Designing an antibody Fv against the CAMTA2 IPT/TIG domain

The target is the IPT/TIG domain of human calmodulin-binding transcription activator 2: DFSPEWSYPEGGVKVLITGPWTEAAEHYSCVFDHIAVPASLVQPGVLRCYCPAHEVGLVSLQVAGREGPLSASVLFEYR

The starting Fv, with VH and VL each numbered sequentially: VH: EVQLVESGGGLVKPGGSLRLSCAASGFTFSDYPMHWVRQTPEKRLEWVATIFSKGKLIYFPDSVKGRFTISRDNAKNSLYLQMNSLRAEDTAVYYCARLAEGILPWRQDEGDVWGQGTTVTVSS VL: DIVMTQTPLSLSVTPGQPASISCKSSQRFNEDDPNFFLNWYLQKPGQSPQLLIYYISNRFSGVPDRFSGSGSGTDFTLKISRVEAEDVGVYYCMQTFKDLYTFGGGTKVEIK

A model of the two together, with the target as the first chain:
């Protein structure tokens, strides 16, 4: 799960993503379409990233680690 | 092979205009934000413009805002920079670039790509 | 406006010796700051810039492990543990903040 599910086009909104995230050394990223931003493990099971700027519309959002994707893609909206 | 090729540079007088073009190949151009970066004769690198994949979100530094416009034609895999009201300080090699803000190790084609540059000289 | 100050402006290094390049931002990096990135580039003679380090400390694909990056806050460092002849060129840091890009002034590295 993740929250919020949308941002303004300027980005910079804090996005929290729950999941099986326990390895601080994994170097997690949040991937918005083709743009990867760093993700911080703020507590076991919770990642925080800040969404990048993007044009209005739907983008895919996915968590990744050093070796590849760690989650399925979900939709994130820029309004 | 991922490639960016700039063209359109030349000598122009102050106050003049010039249009640069960049042809992209080897990647899905329409999926990526694109950038112009210039290198002055003093070898300083200066970012000049950004355009997002759909062409609707555009950023400029204050030094060129109002004088330069950026556009793209996704059907032709082409990026453009229209430069108006040119000044001597705009003299530089202009690079077309795809700049990666983050890089996924398993997607090597998503890293930085820079062209060879095209030279713009603004002189009386 | 954000200013990225690089020091030194030039280095002359004996082959095999270490080198260290500093990049200082006029704006403090905080892990809560949105869309902040710090990258390092090398421009070899006659070539366009090429990415070495992204996100402060991550080596791009194919970059030798003698290159390392570190830093936080306003201070960032690129280190070359043993300089080789192929490392000659101009090094730039680049900071991205809210989709505005700022390069450092560059550091020329030469072999003595």
């Amino acid at each position: 799960d993740f929250s919020p599910e949308w941002s303004y086009p300027e980005g910079g909104v804090k996005v929290l993503i729950t999941g099986p995230w326990t390895e601080a050394a994994e170097h997690y990223s949040c991937v918005f379409d083709h743009i990867a931003v760093p993700a911080s493990l703020v507590q076991p099971g919770v990642l925080r990233c800040y969404c990048p700027a993007h044009e209005v519309g739907l983008v895919s959002l996915q968590v990744a680690g050093r070796e590849g994707p760690l989650s399925a893609s979900v939709l994130f909206e820029y309004r | 092979e991922v490639q960016l090729v700039e063209s359109g540079g030349g000598l122009v007088k102050p106050g003049g205009s010039l249009r640069l073009s960049c042809a992209a190949s080897g990647f899905t151009f329409s999926d990526y934000p694109m950038h112009w970066v210039r290198q002055t004769p003093e070898k300083r690198l200066e970012w000049v413009a950004t355009i997002f994949s759909k062409g609707k979100l555009i950023y400029f530094p204050d030094s060129v805002k109002g004088r330069f416009t950026i556009s793209r034609d996704n059907a032709k895999n082409s990026l453009y920079l229209q430069m108006n009201s040119l000044r001597a300080e705009d003299t530089a090699v202009y690079y077309c670039a795809r700049l990666a803000e983050g890089i996924l190790p398993w997607r090597q084609d998503e890293g930085d790509v820079w062209g060879q540059g095209t030279t713009v000289t603004v002189s009386s | 406006d954000i200013v990225m100050t690089q020091t030194p402006l030039s280095l002359s290094v004996t082959p095999g010796q270490p080198a260290s390049i500093s990049c200082k931002s006029s704006q403090r990096f905080n892990e809560d700051d949105p869309n902040f990135f710090l990258n390092w580039y090398l421009q070899k003679p006659g070539q366009s810039p090429q990415l070495l380090i992204y996100y402060i400390s991550n080596r791009f694909s194919g970059v030798p492990d003698r290159f390392s990056g570190s830093g936080s806050g306003t201070d960032f460092t690129l280190k070359i543990s043993r300089v080789e002849a192929e490392d000659v060129g101009v090094y730039y840091c680049m900071q991205t903040f809210k989709d505005l890009y700022t390069f450092g002034g560059g550091t020329k590295v030469e072999i003595k």

Every structure and change in binding described here is computed, not measured.

1. Is the VH L57R variant predicted to hold onto the target as well as the starting design? No, it holds on less well. In CDR-H2, L57 rests against target A53, H54 and E55, and its backbone hydrogen-bonds to E55. The arginine cannot be placed reliably, so we can only infer that a compact nonpolar side chain fits better than a long charged one, even beside a glutamate. Leucine stays.

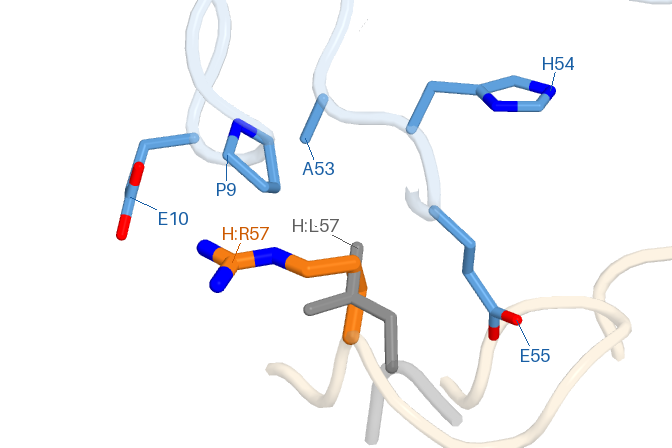
VH L57R with target P9, E10, A53, H54 and E55, showing the old side chain in gray, the new one in orange and target residues in blue. Throughout, dashed lines are the polar contacts of just the one model drawn; the text goes by what most predictions agree on, which may be fewer bonds.

2. Should we consider VL F36W a downgrade from the current lead? Yes, a predicted downgrade. This CDR-L1 phenylalanine has no consistent contact with the target, and the tryptophan's position is uncertain, so the contacts offer no explanation. Perhaps the larger ring disturbs its own loop. The starting design remains the current lead.

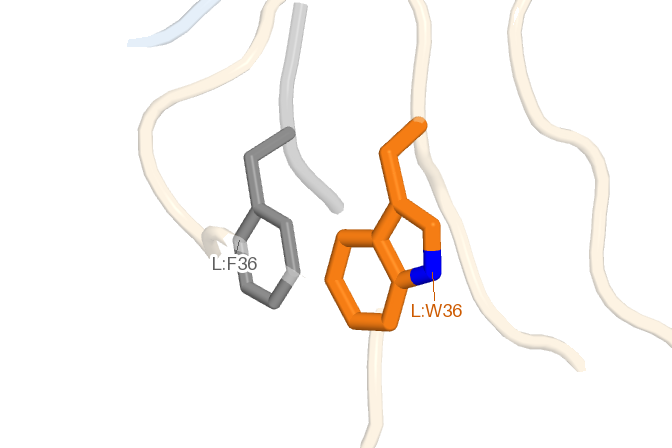
VL F36W, with no target residue near enough to be drawn.

3. How does VH Y32G change affinity for the target? It probably leaves predicted affinity unchanged. The CDR-H1 tyrosine leans on target H34; glycine has no ring to offer, and where it settles is unclear. That ring contact seems to contribute little, but with nothing gained, the replacement is not kept.

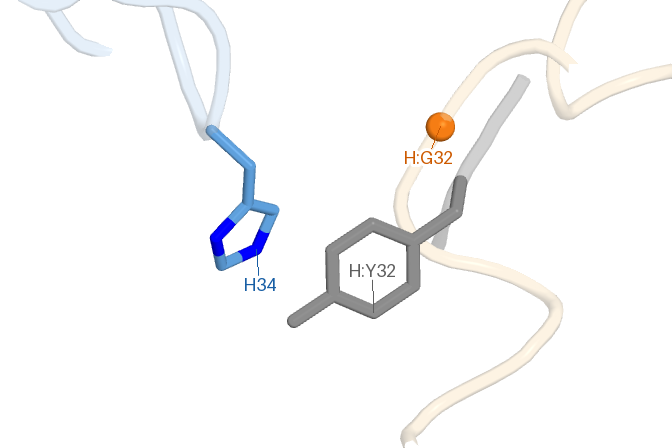
VH Y32G beside target H34.

4. Is the VH D31N variant expected to bind less or more avidly than the current lead? More avidly. Both aspartate and asparagine at this CDR-H1 position lie against target H34, so no new contact accounts for the gain. The replacement preserves size while removing a negative charge, which suggests that a neutral group is easier to accommodate here. This variant becomes the current lead.

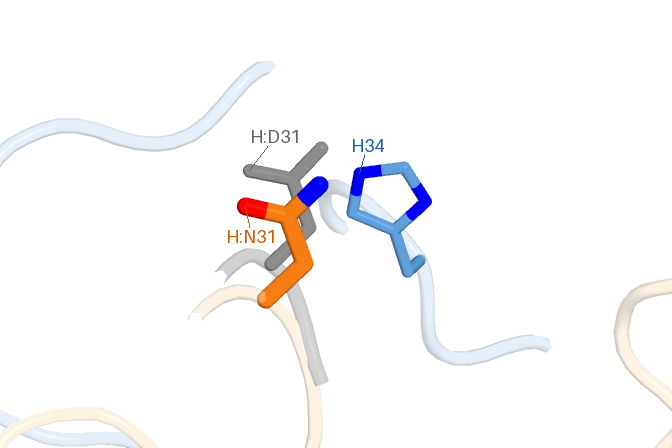
VH D31N beside target H34.

5. Do VL F36Y and VL N58R together give better affinity than the current lead has? No, computed affinity is about equal. VL position 36 still makes no lasting contact. In CDR-L2, N58 hydrogen-bonds to target H27, whereas arginine only brushes H27, Y28, S29 and P38. Elsewhere, VL D32 gains a hydrogen bond to target S40 while VH W106 loses contact with target A64, among other shifts that may cancel out. Neither replacement is kept.

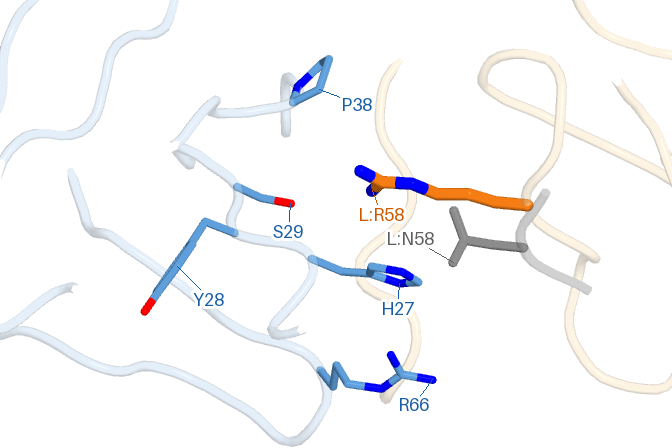
VL N58R with target H27, Y28, S29, P38 and R66.

6. With VH S53P and VH K56R, does the Fv still hold onto the target as well as before? Yes, and it is predicted to hold even better. Proline, like serine, only grazes target E55; arginine, like lysine, lies against E55 and hydrogen-bonds to it through the backbone. These unchanged contacts leave the gain unexplained. Proline may stiffen CDR-H2, or arginine may suit the acidic neighbor better, but this step cannot separate the two. Both are carried forward.

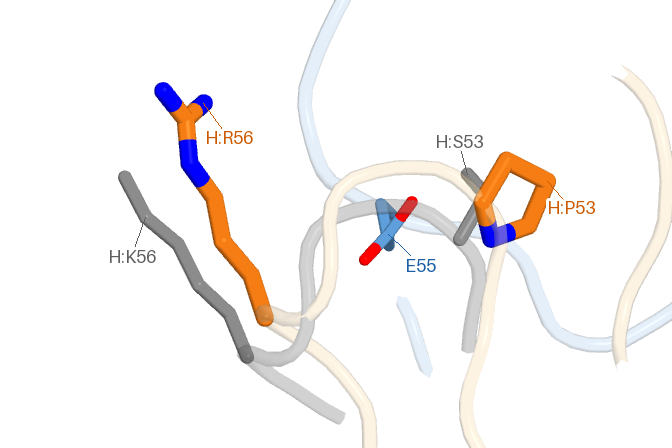
VH S53P and VH K56R around target E55.

7. Should VH F52K count as a downgrade from the current lead? Yes, it is modelled as one. The CDR-H2 phenylalanine covers target A53, H54 and E55, while lysine reaches only E55. Nearby, VH R56 and L57 lose some packing, and new hydrogen bonds from VH E101 and E110 to target A36 and H34 apparently fail to compensate. A broad ring seems more useful here than a charge complementary to E55, and phenylalanine stays.

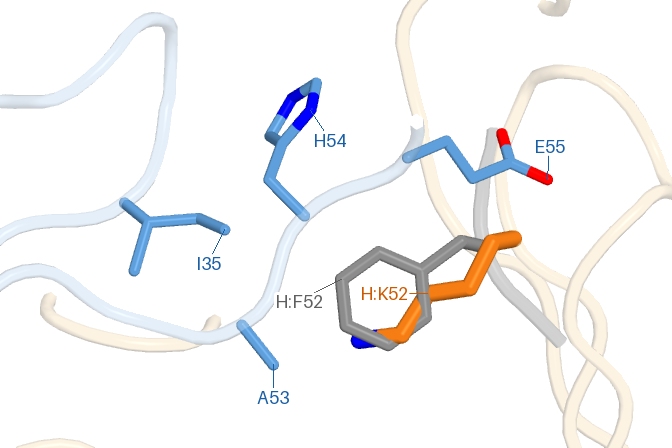
VH F52K with target I35, A53, H54 and E55.

8. How do VH E101R and VH L104T, both in CDR-H3, change affinity? They probably leave computed affinity where it was. E101 only skims target I35 and A36, and arginine settles against I35. Meanwhile, the smaller threonine keeps leucine's contact with target V31 but gives up A36. A gain may offset a loss, or both replacements may matter little. The current lead is unchanged.

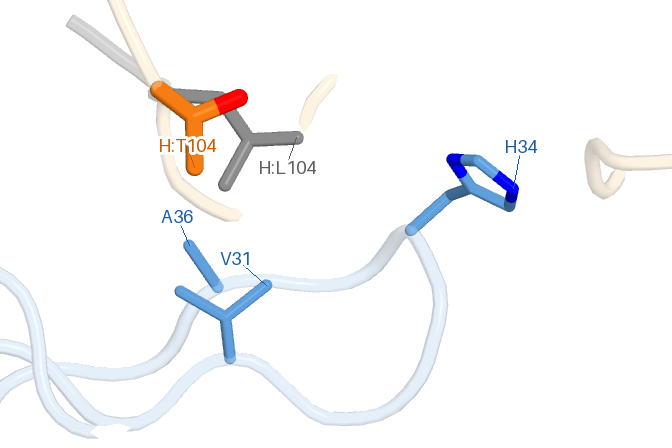
VH L104T with target V31, H34 and A36.

9. Does the VL F37Y variant bind less or more avidly than the current lead? About equally avidly, by prediction. This CDR-L1 phenylalanine lightly touches target A36, V37 and P38, and tyrosine just reaches V37 and P38, with no hydrogen bond to the target from its hydroxyl. Elsewhere, VH W106 gains a hydrogen bond to the backbone of target G65, while VL D32 loses its salt bridge to target R48. The replacement is set aside.

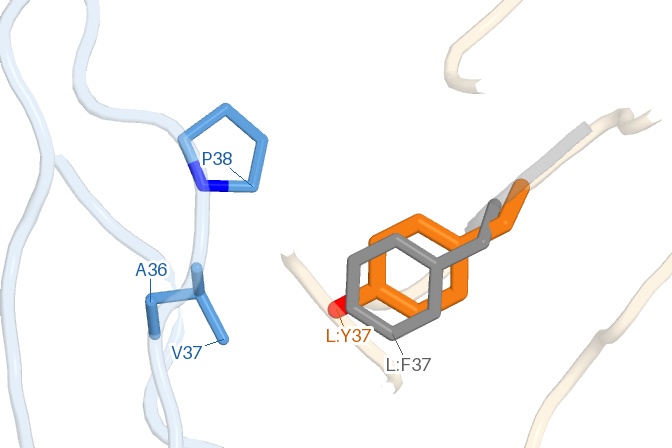
VL F37Y with target A36, V37 and P38.

10. Does VH G102F give better affinity than the current lead has? Yes, far better predicted affinity. Glycine at this CDR-H3 position scarcely reaches target A36, but phenylalanine lies across A36, V37 and P38. That stretch of strand is nonpolar, so the likely reason is that the ring fills empty space and shields hydrophobic surface from water. This variant becomes the current lead.

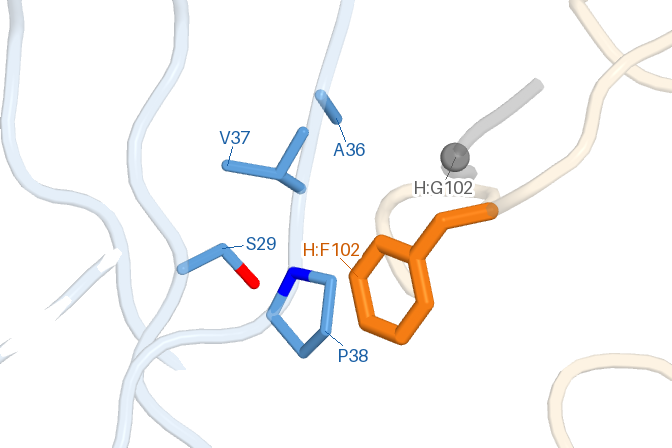
VH G102F with target S29, A36, V37 and P38.

11. Does a variant with VH F102G and VL N35D still hold on as well as before? No, it is predicted to hold on far less well. Glycine makes a backbone-to-backbone hydrogen bond with target A36 but forfeits the ring's packing. In CDR-L1, N35 hydrogen-bonds to the backbone of target C51; aspartate, lacking the amide donor, merely grazes target G12 and C51. Step 10 suggests that removing the ring could explain the drop by itself, so the aspartate's share is unknown. Neither replacement is kept.

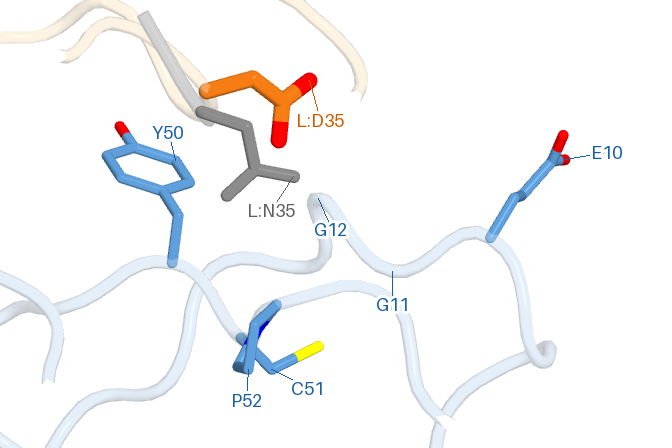
VL N35D with target E10, G11, G12, Y50, C51 and P52.

12. Should we call VH N31L a downgrade from the current lead? No, the prediction is essentially a lateral move. Leucine rests on target H34 just as asparagine does. Read alongside step 4, this suggests that being uncharged matters more here than having an amide. Asparagine stays.

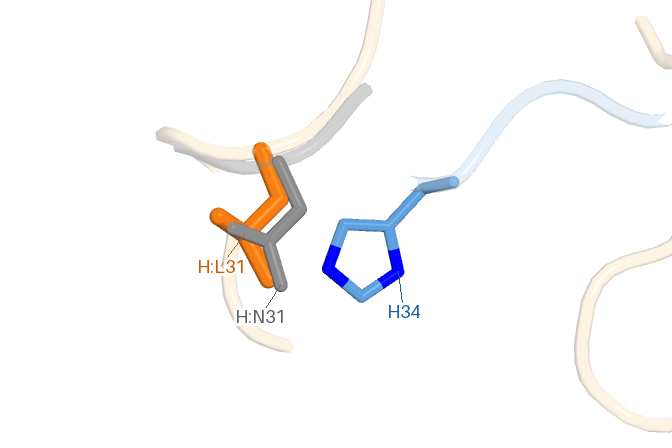
VH N31L beside target H34.

13. How does VH F102R change affinity for the target? It probably lowers it, and the predicted drop is large. Arginine lies along the same target A36, V37 and P38 as phenylalanine, so touching those residues is not enough. Placing a charge on nonpolar surface is presumably costly, and VL F37 also loses its contact with target P38. The current lead keeps phenylalanine.

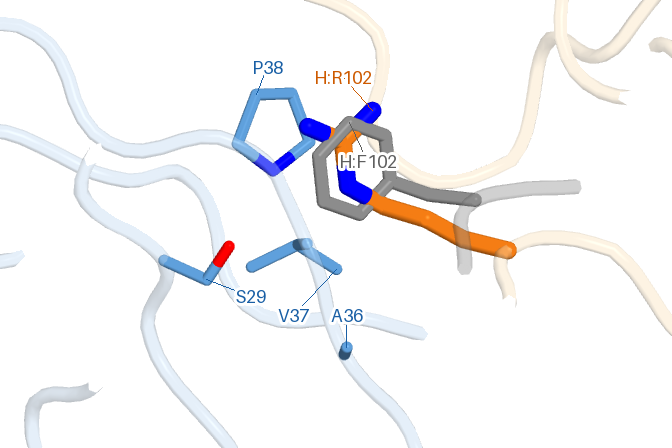
VH F102R with target S29, A36, V37 and P38.

14. Is the VL N35I variant expected to bind less or more avidly than the current lead? About equally avidly. Isoleucine gives up the hydrogen bond to the backbone of target C51 and instead nestles against target G12 and P52, while the backbone of VL E31 gains a hydrogen bond to target Y50. These contacts may make up for the lost bond. The replacement is not adopted.

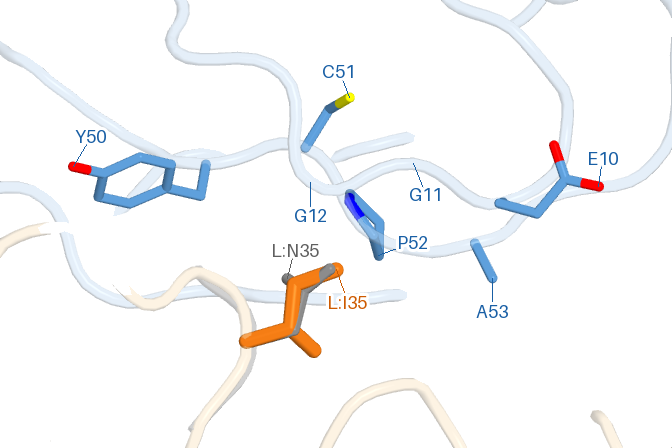
VL N35I with target residues including G12, Y50, C51 and P52.

The best design overall comes from step 10 and carries VH D31N, S53P, K56R and G102F, with VL unchanged. It is predicted to bind far better than the start, with moderate confidence in the modelled interface.

Its sequence: VH: EVQLVESGGGLVKPGGSLRLSCAASGFTFSNYPMHWVRQTPEKRLEWVATIFPKGRLIYFPDSVKGRFTISRDNAKNSLYLQMNSLRAEDTAVYYCARLAEFILPWRQDEGDVWGQGTTVTVSS VL: DIVMTQTPLSLSVTPGQPASISCKSSQRFNEDDPNFFLNWYLQKPGQSPQLLIYYISNRFSGVPDRFSGSGSGTDFTLKISRVEAEDVGVYYCMQTFKDLYTFGGGTKVEIK

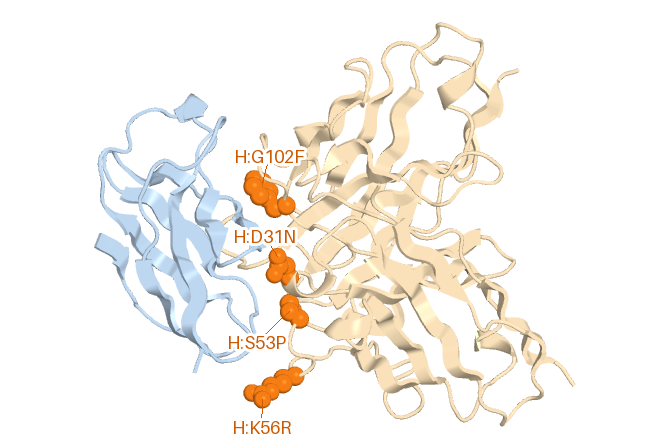
The whole final complex, with the target in pale blue, the Fv in pale orange and side chains that differ from the start as orange spheres.

What, then, does this target want from a binder? Most clearly, the predictions favor a large nonpolar ring at VH 102, covering target A36, V37 and P38; glycine and arginine both do far worse. Against target A53, H54 and E55, they favor nonpolar VH F52 and L57, in a loop that hydrogen-bonds to E55 through its backbone and benefits from P53 and R56 as a pair. Beside target H34, they favor an uncharged side chain at VH 31.

The modelled interface also rests on VH W106 along target A64 to P69, VH L104 on target V31 and A36, and the salt bridge from VL D32 to target R48, though no step replaces any of these alone. VL 35 accepts either a hydrogen-bonding amide or a nonpolar isoleucine. The predictions argue against tryptophan at VL 36, and against exchanging the nonpolar side chains at VH 52, 57 or 102 for positive ones, even where a target glutamate lies close by.